The site on this target, an Immunity protein 35 domain-containing protein from Chryseobacterium, posed a problem of mixed chemistry. Acidic and basic side chains lay among aromatic and aliphatic ones, on a surface built from loops, strands and helices. A binder had to cover the nonpolar parts while leaving the charged groups with either a partner or water.

The target sequence was: MLTENEILKIAKKYVSESEKDFKTQMVLLEDYIVKKSYGYIFFYTTKAKFENPESEIDIVGNAPFIVERKSGKIVEFGTARSSTYYIEEYEAGRWPLKNF

The starting binder, a nanobody of 118 residues, was: EVQLQASGGGLVQPGGSLRLSCAASGISVDVFVMSWYRQAPGKQREVVATIFPSGRTKYQDSVEGRFTISRDMAKNTVYLQMNSLKPEDTAVYFCNAREPPPLVLDYWGQGTQVTVSS

All structures and effects described here were computed from models of the interface, and none was measured. Residues are numbered sequentially along each chain, without an antibody numbering scheme, and belong to the binder unless marked as the target's. Each round altered the baseline, meaning the best design so far, and was compared with it.

## Round 1: L103R

L103R, in CDR3, was predicted to weaken binding greatly. The leucine had packed against target R81, and with arginine in its place the complex could not be modelled reliably. Losing a nonpolar contact while bringing two positive charges together was a plausible cause.

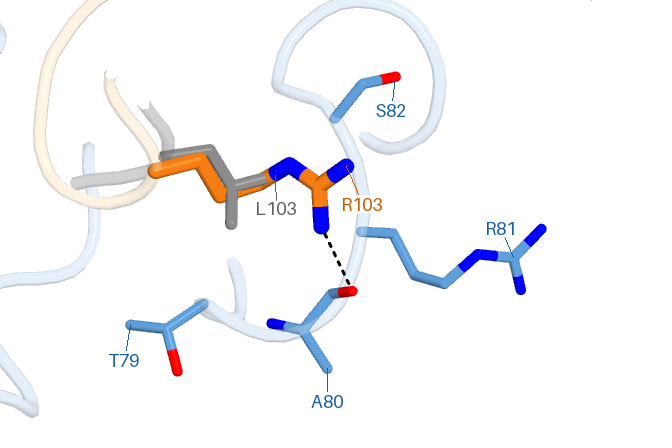
L103R is shown near target T79, R81 and S82, with the old side chain in gray, the new one in orange and the target's residues in blue. In every panel, a dashed line is a polar contact in that particular model; the text follows the consensus of the predictions, so the two can differ.

## Round 2: R56Y and P101R

With R56Y in CDR2 and P101R in CDR3, the design was expected to be a much weaker binder. R56 had formed a salt bridge with target D31, and P101 had rested on target L29 and Y32. No dependable pose emerged, and either the lost charge pair or the bulky new arginine could have been responsible.

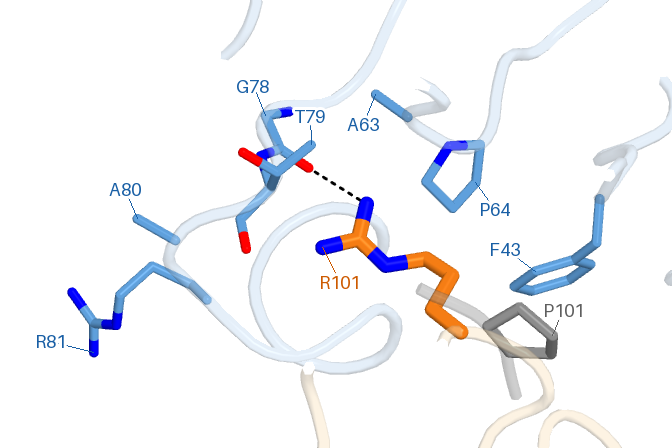
P101R is shown with target F43, P64, T79 and R81.

## Round 3: F32S and P102H

Combining F32S in CDR1 with P102H in CDR3 was predicted to weaken binding. F32 had only grazed target T84, and serine made no lasting contact. P102 had packed against target P64 and T79, whereas histidine just brushed the latter. E99 gained hydrogen bonds to target T84, but P101 left target L29 and Y32. The two changes could not be judged separately.

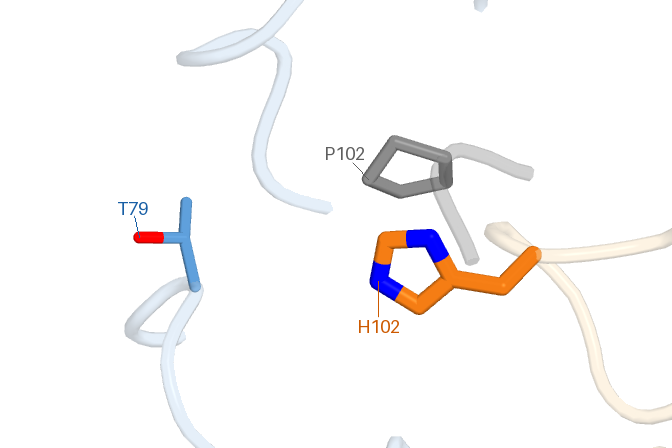
P102H is shown near target T79, with the old binder overlaid on the new pose.

## Round 4: R56E and P100E

A far weaker binder was expected from R56E with P100E. The first put an acid where arginine had paired with target D31. The second put one where proline had lain against the rings of target Y32 and F43. Both looked chemically unfavorable, though with no trustworthy pose their shares remained unknown.

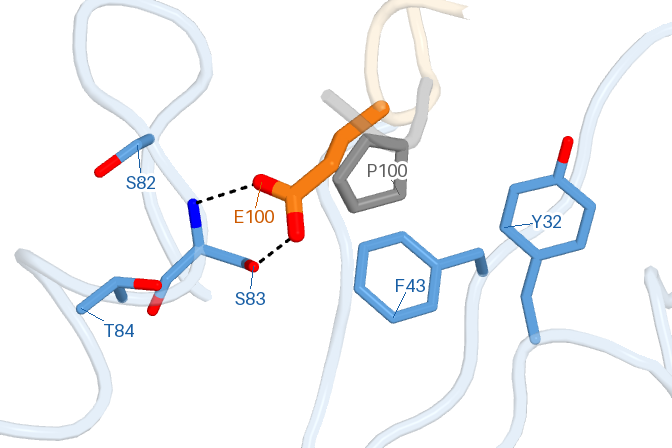
P100E is shown with target Y32, F43, S83 and T84.

## Round 5: S54G

S54G, in CDR2, was predicted to weaken binding. Glycine kept the main-chain hydrogen bond with target D31, but lost serine's packing on that residue and its additional hydrogen bond to the backbone there. L103 picked up a contact with target S82. The position appeared to benefit from a side chain, perhaps both to cover the target and to restrain the loop.

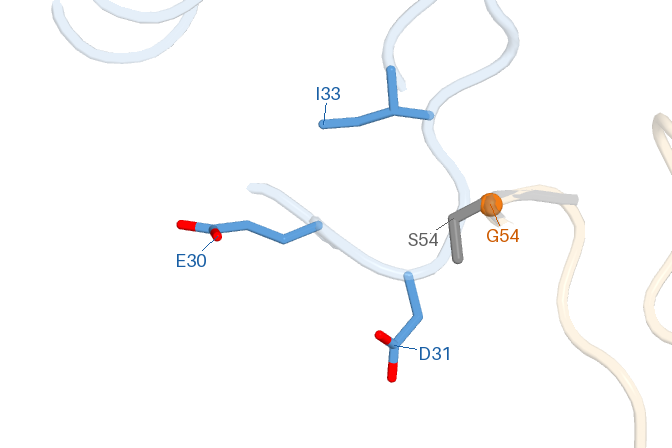
S54G is shown beside target E30, D31 and I33.

## Round 6: P100Y and P101T

Changing both prolines, through P100Y and P101T, was predicted to weaken binding severely. Together they had covered target L29, Y32 and F43, and the variant found no convincing placement. Proline offers a compact nonpolar ring and restricts the backbone, so packing, loop shape or both may have suffered.

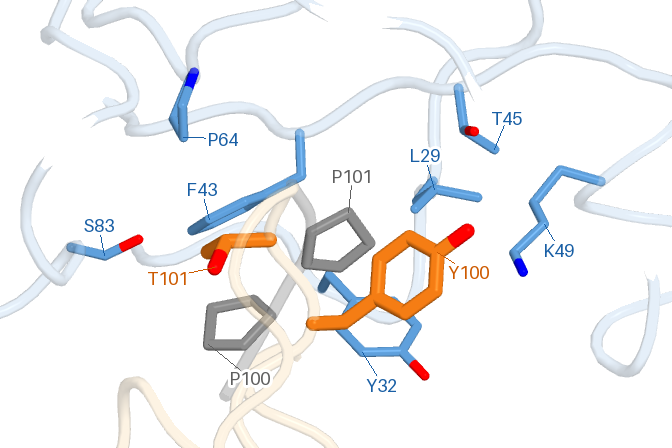
P100Y and P101T are shown with target L29, Y32, F43 and K49.

## Round 7: P102S

P102S gave a design expected to be a stronger binder, and it became the baseline. The serine's own contacts did not explain this: it had no persistent ones, whereas proline had packed on target P64 and T79.

The gains lay nearby. P101 exchanged target L29 for F43, L103 reached target Y32, and E99 traded packing on target S82 for a hydrogen bond to T84. Removing the third of three consecutive prolines may have let CDR3 settle more closely against the aromatic patch.

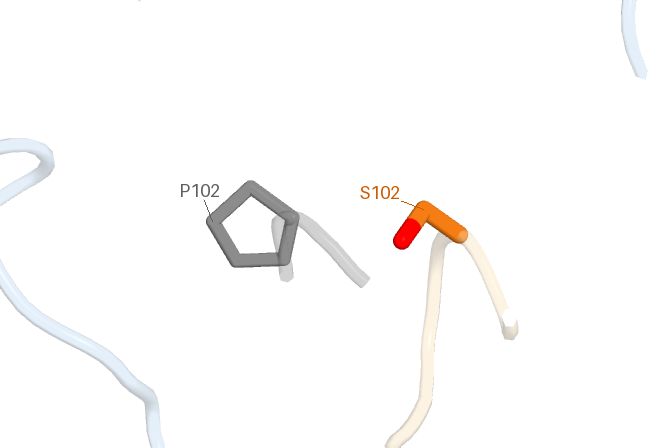
P102S is shown with the old binder overlaid on the new pose and no target residue near enough to draw.

## Round 8: F32L and F52Y

F32L together with F52Y in CDR2 was predicted to weaken binding. Leucine lost the faint contact with target T84, while tyrosine packed on target D31 and Y32 as phenylalanine had. I27 newly touched target T84, and the P100 backbone bonded to target S83. These contacts offered no clear reason for the decline.

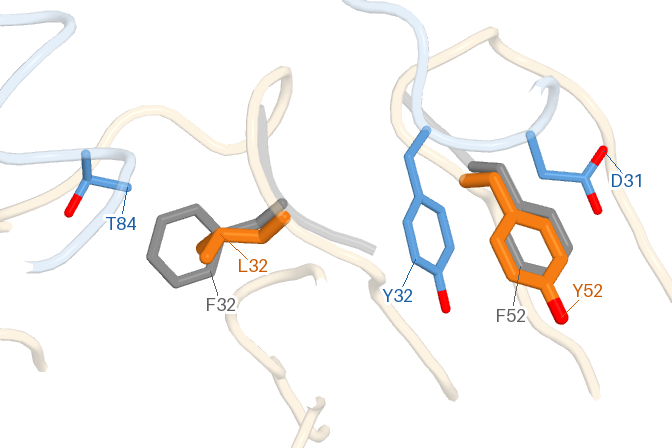
F52Y and F32L are shown with target D31, Y32 and T84.

## Round 9: E99I

The CDR3 change E99I was expected to make a much weaker binder. Glutamate had hydrogen-bonded to target T84, which an isoleucine side chain cannot do, and the modelled pose became uncertain.

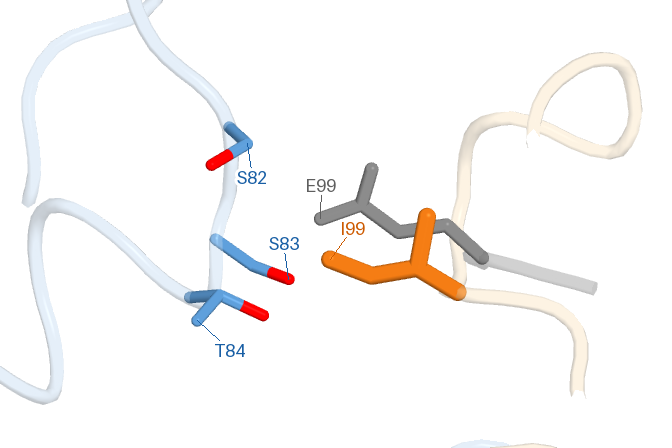
E99I is shown near target S82, S83 and T84.

## Round 10: E99L

E99L, too, was predicted to weaken binding greatly, again without a reliable pose. Leucine branches farther from the backbone than isoleucine, so branching alone was an unlikely explanation. Both had replaced a charged group near the target's S82, S83 and T84 hydroxyls with hydrocarbon.

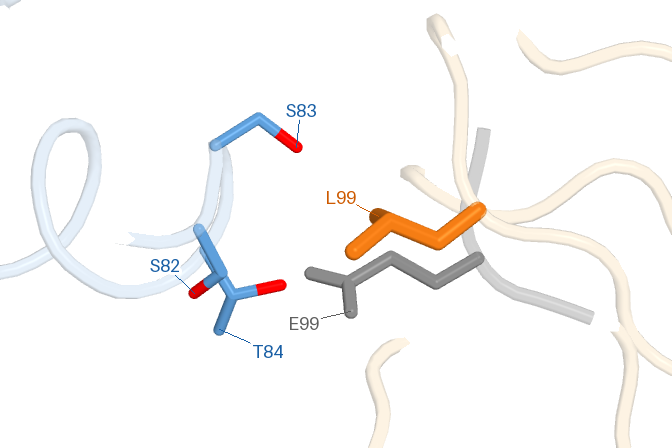
E99L is shown near target S82, S83 and T84.

## Round 11: R56D

For R56D, the prediction was a far weaker binder. The salt bridge with target D31 gave way to two negative charges close together. This single change isolated the position and suggested that charge complementarity mattered there, consistent with the earlier pairs that had removed R56.

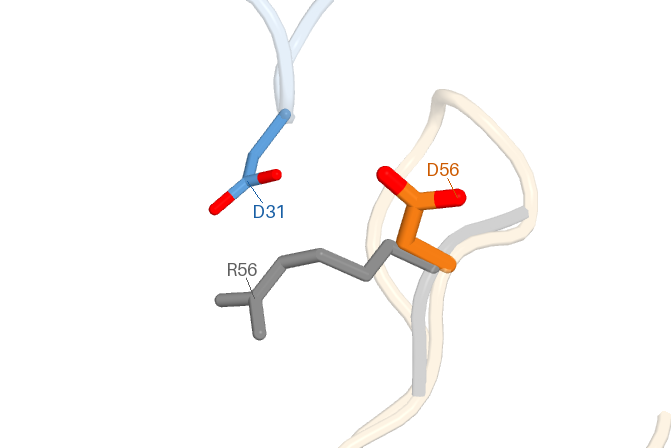
R56D is shown with target D31.

## Round 12: E99N

E99N was predicted to weaken binding sharply, and its placement on the target was unresolved. Asparagine can form hydrogen bonds, but it is neutral and shorter than glutamate. Polarity alone therefore seemed insufficient. Glutamate's charge or reach may have mattered, either toward target T84 or in shaping the loop.

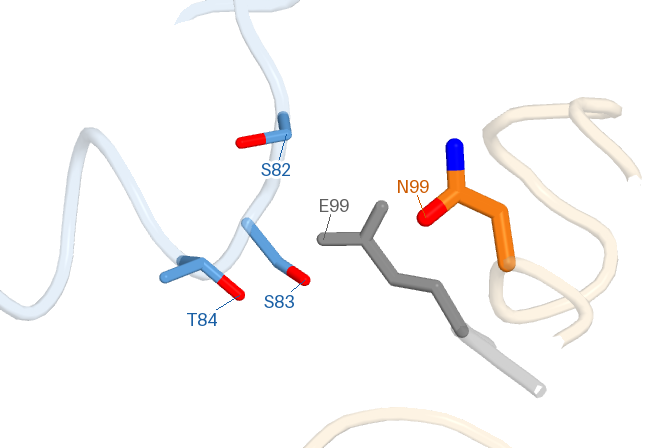
E99N is shown near target S82, S83 and T84.

## Round 13: V33S and S54I

V33S in CDR1, paired with S54I, was predicted to strengthen binding, and both were carried into the baseline. Serine kept valine's packing on target Y32 and added a hydrogen bond to it. Isoleucine preserved the main-chain bonds with target D31 and I33 and, although it gave up serine's extra bond, packed on both residues.

Elsewhere, V31 met target F43, L103 reached target L29, and the S102 backbone bonded to target K49. P101 left target Y32, and E99 lost its bond to target T84, so that bond was apparently dispensable in this arrangement. Neither change could be credited alone.

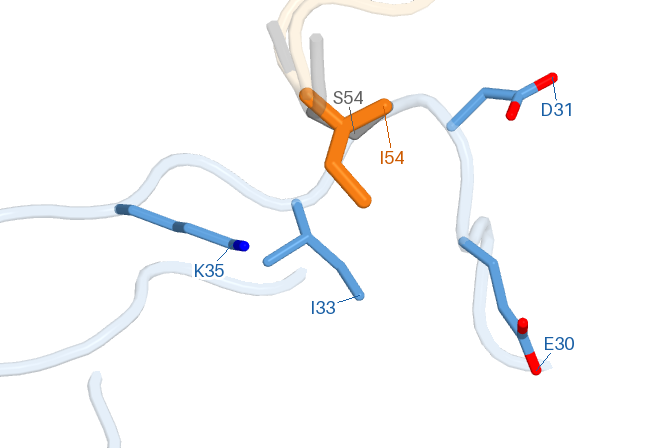
S54I is shown with target E30, D31, I33 and K35.

## Round 14: S33T and P53L

The variant carrying S33T and P53L was expected to be a much weaker binder. Both original residues had packed on target Y32, with S33 also hydrogen-bonding to it, and no credible pose remained. Two larger side chains may have crowded the tyrosine, or CDR2 may have missed the proline's rigidity.

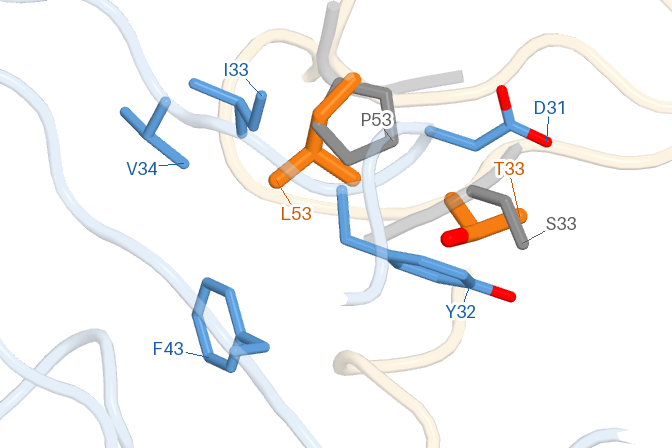
P53L and S33T are shown with target D31, Y32, I33 and F43.

## Round 15: P101N and L103I

P101N with L103I was predicted to weaken binding substantially. Proline had packed on target F43, whereas asparagine only skimmed target F43, N62 and P64. L103 had by now nestled among target L29, Y32, F50 and P53, but isoleucine held none of them. V31 also left target F43 and I54 left target I33, suggesting a wider shift that a new bond from E99 to target S83 did not offset.

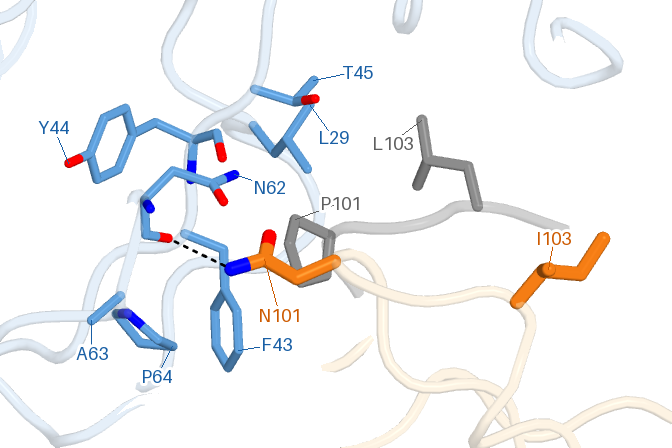
P101N and L103I are shown with target L29, F43, N62 and P64.

## Round 16: S33N and I54G

A far weaker binder was expected when S33N accompanied I54G. Asparagine was bulkier than the serine that had bonded to target Y32, and glycine had no side chain to lay on target D31 and I33. The docking was too uncertain to separate them, though glycine had already fared poorly at 54.

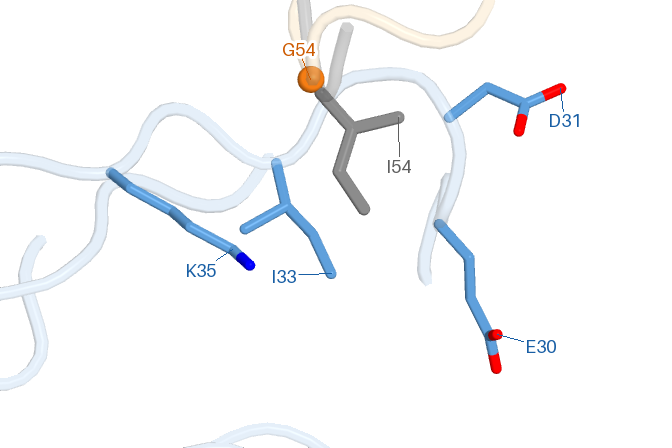
I54G is shown with target E30, D31, I33 and K35, with the variant overlaid on the earlier design's pose.

## Round 17: L103V

L103V alone was predicted to weaken binding greatly. Valine kept no regular contact with the cluster of target L29, Y32, F50 and P53. The links from V31 to target F43, S33 to target Y32 and S102 to target K49 also vanished, while E99 bonded to target S83. Taken with the isoleucine variant, this suggested that leucine's reach and shape mattered beyond simple hydrophobicity.

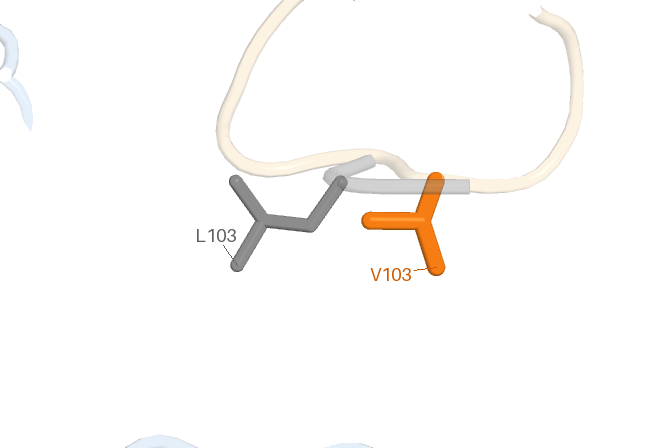
L103V is shown with the old binder overlaid on the new pose and no target residue within drawing range.

## Round 18: F52Y

F52Y by itself left predicted binding essentially unchanged, and the baseline stood. Either ring packed on target D31 and Y32, and the hydroxyl added no contact. This pointed toward F32L as the cost in round 8, although the baseline had since changed.

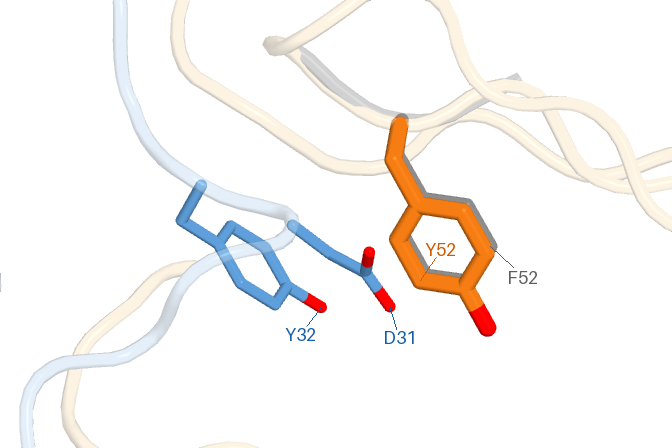
F52Y is shown with target D31 and Y32.

## Round 19: R98S and L103R

R98S and L103R, both in CDR3, were predicted to weaken binding markedly. R98 had made only glancing contact with target Y32, and neither new residue engaged the target steadily. Leucine's nonpolar packing disappeared, as did the contact of V31 with target F43 and the hydrogen bonds from S33 to target Y32 and I54 to target I33. The pattern resembled the other replacements of L103, but a contribution from R98S could not be excluded.

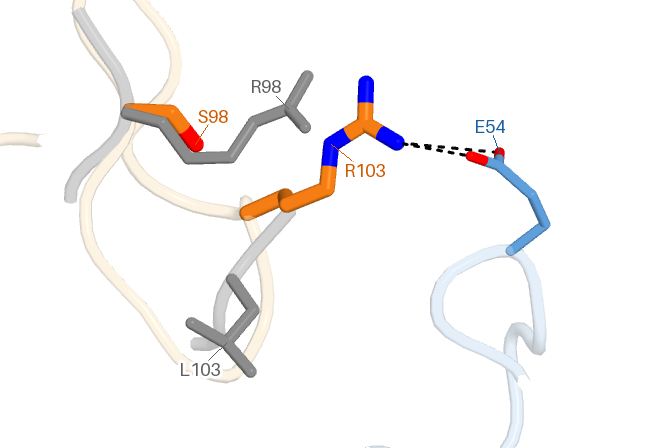
L103R and R98S are shown with target E54, with the old binder overlaid on the new pose.

## What the predictions favored

The best design was that of round 13, carrying V33S, S54I and P102S. It was expected to be a much stronger binder than the starting nanobody, and its interface was modelled with confidence.

Its sequence was: EVQLQASGGGLVQPGGSLRLSCAASGISVDVFSMSWYRQAPGKQREVVATIFPIGRTKYQDSVEGRFTISRDMAKNTVYLQMNSLKPEDTAVYFCNAREPPSLVLDYWGQGTQVTVSS

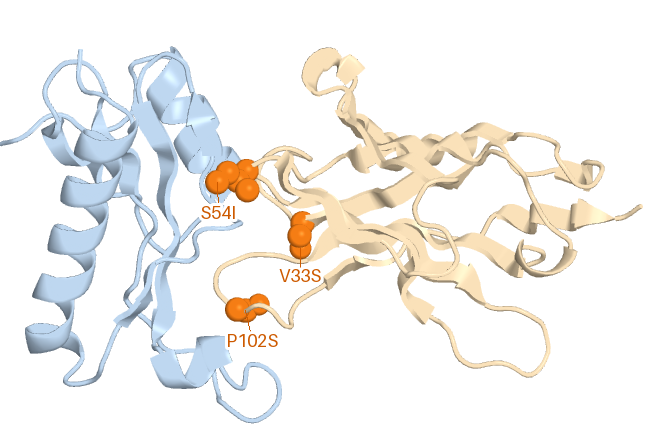
The whole final complex is shown with the target in pale blue, the binder in pale orange and the side chains that differ from the start as orange spheres.

The predictions favored close nonpolar packing around target Y32 and F43, supplied by V31, P53, P100, P101 and an aromatic ring at 52, either phenylalanine or tyrosine. They favored leucine at 103, set among target L29, Y32, F50 and P53, and serine over proline at 102. Serine at 33 bonded to target Y32, while isoleucine at 54 added packing to the backbone pairing with target D31 and I33, though these two were introduced only as a pair. Opposite charges completed the interface, with R56 meeting target D31 and the unvaried D30 meeting target K36.

The models argued against an acid at 56, glycine at 54, and valine, isoleucine or arginine at 103. They also favored keeping E99 and, less certainly, F32, although neither held a firm contact in the final complex. Larger residues at 33 and replacements for the prolines at 53, 100 and 101 were disfavored too, but only in paired changes.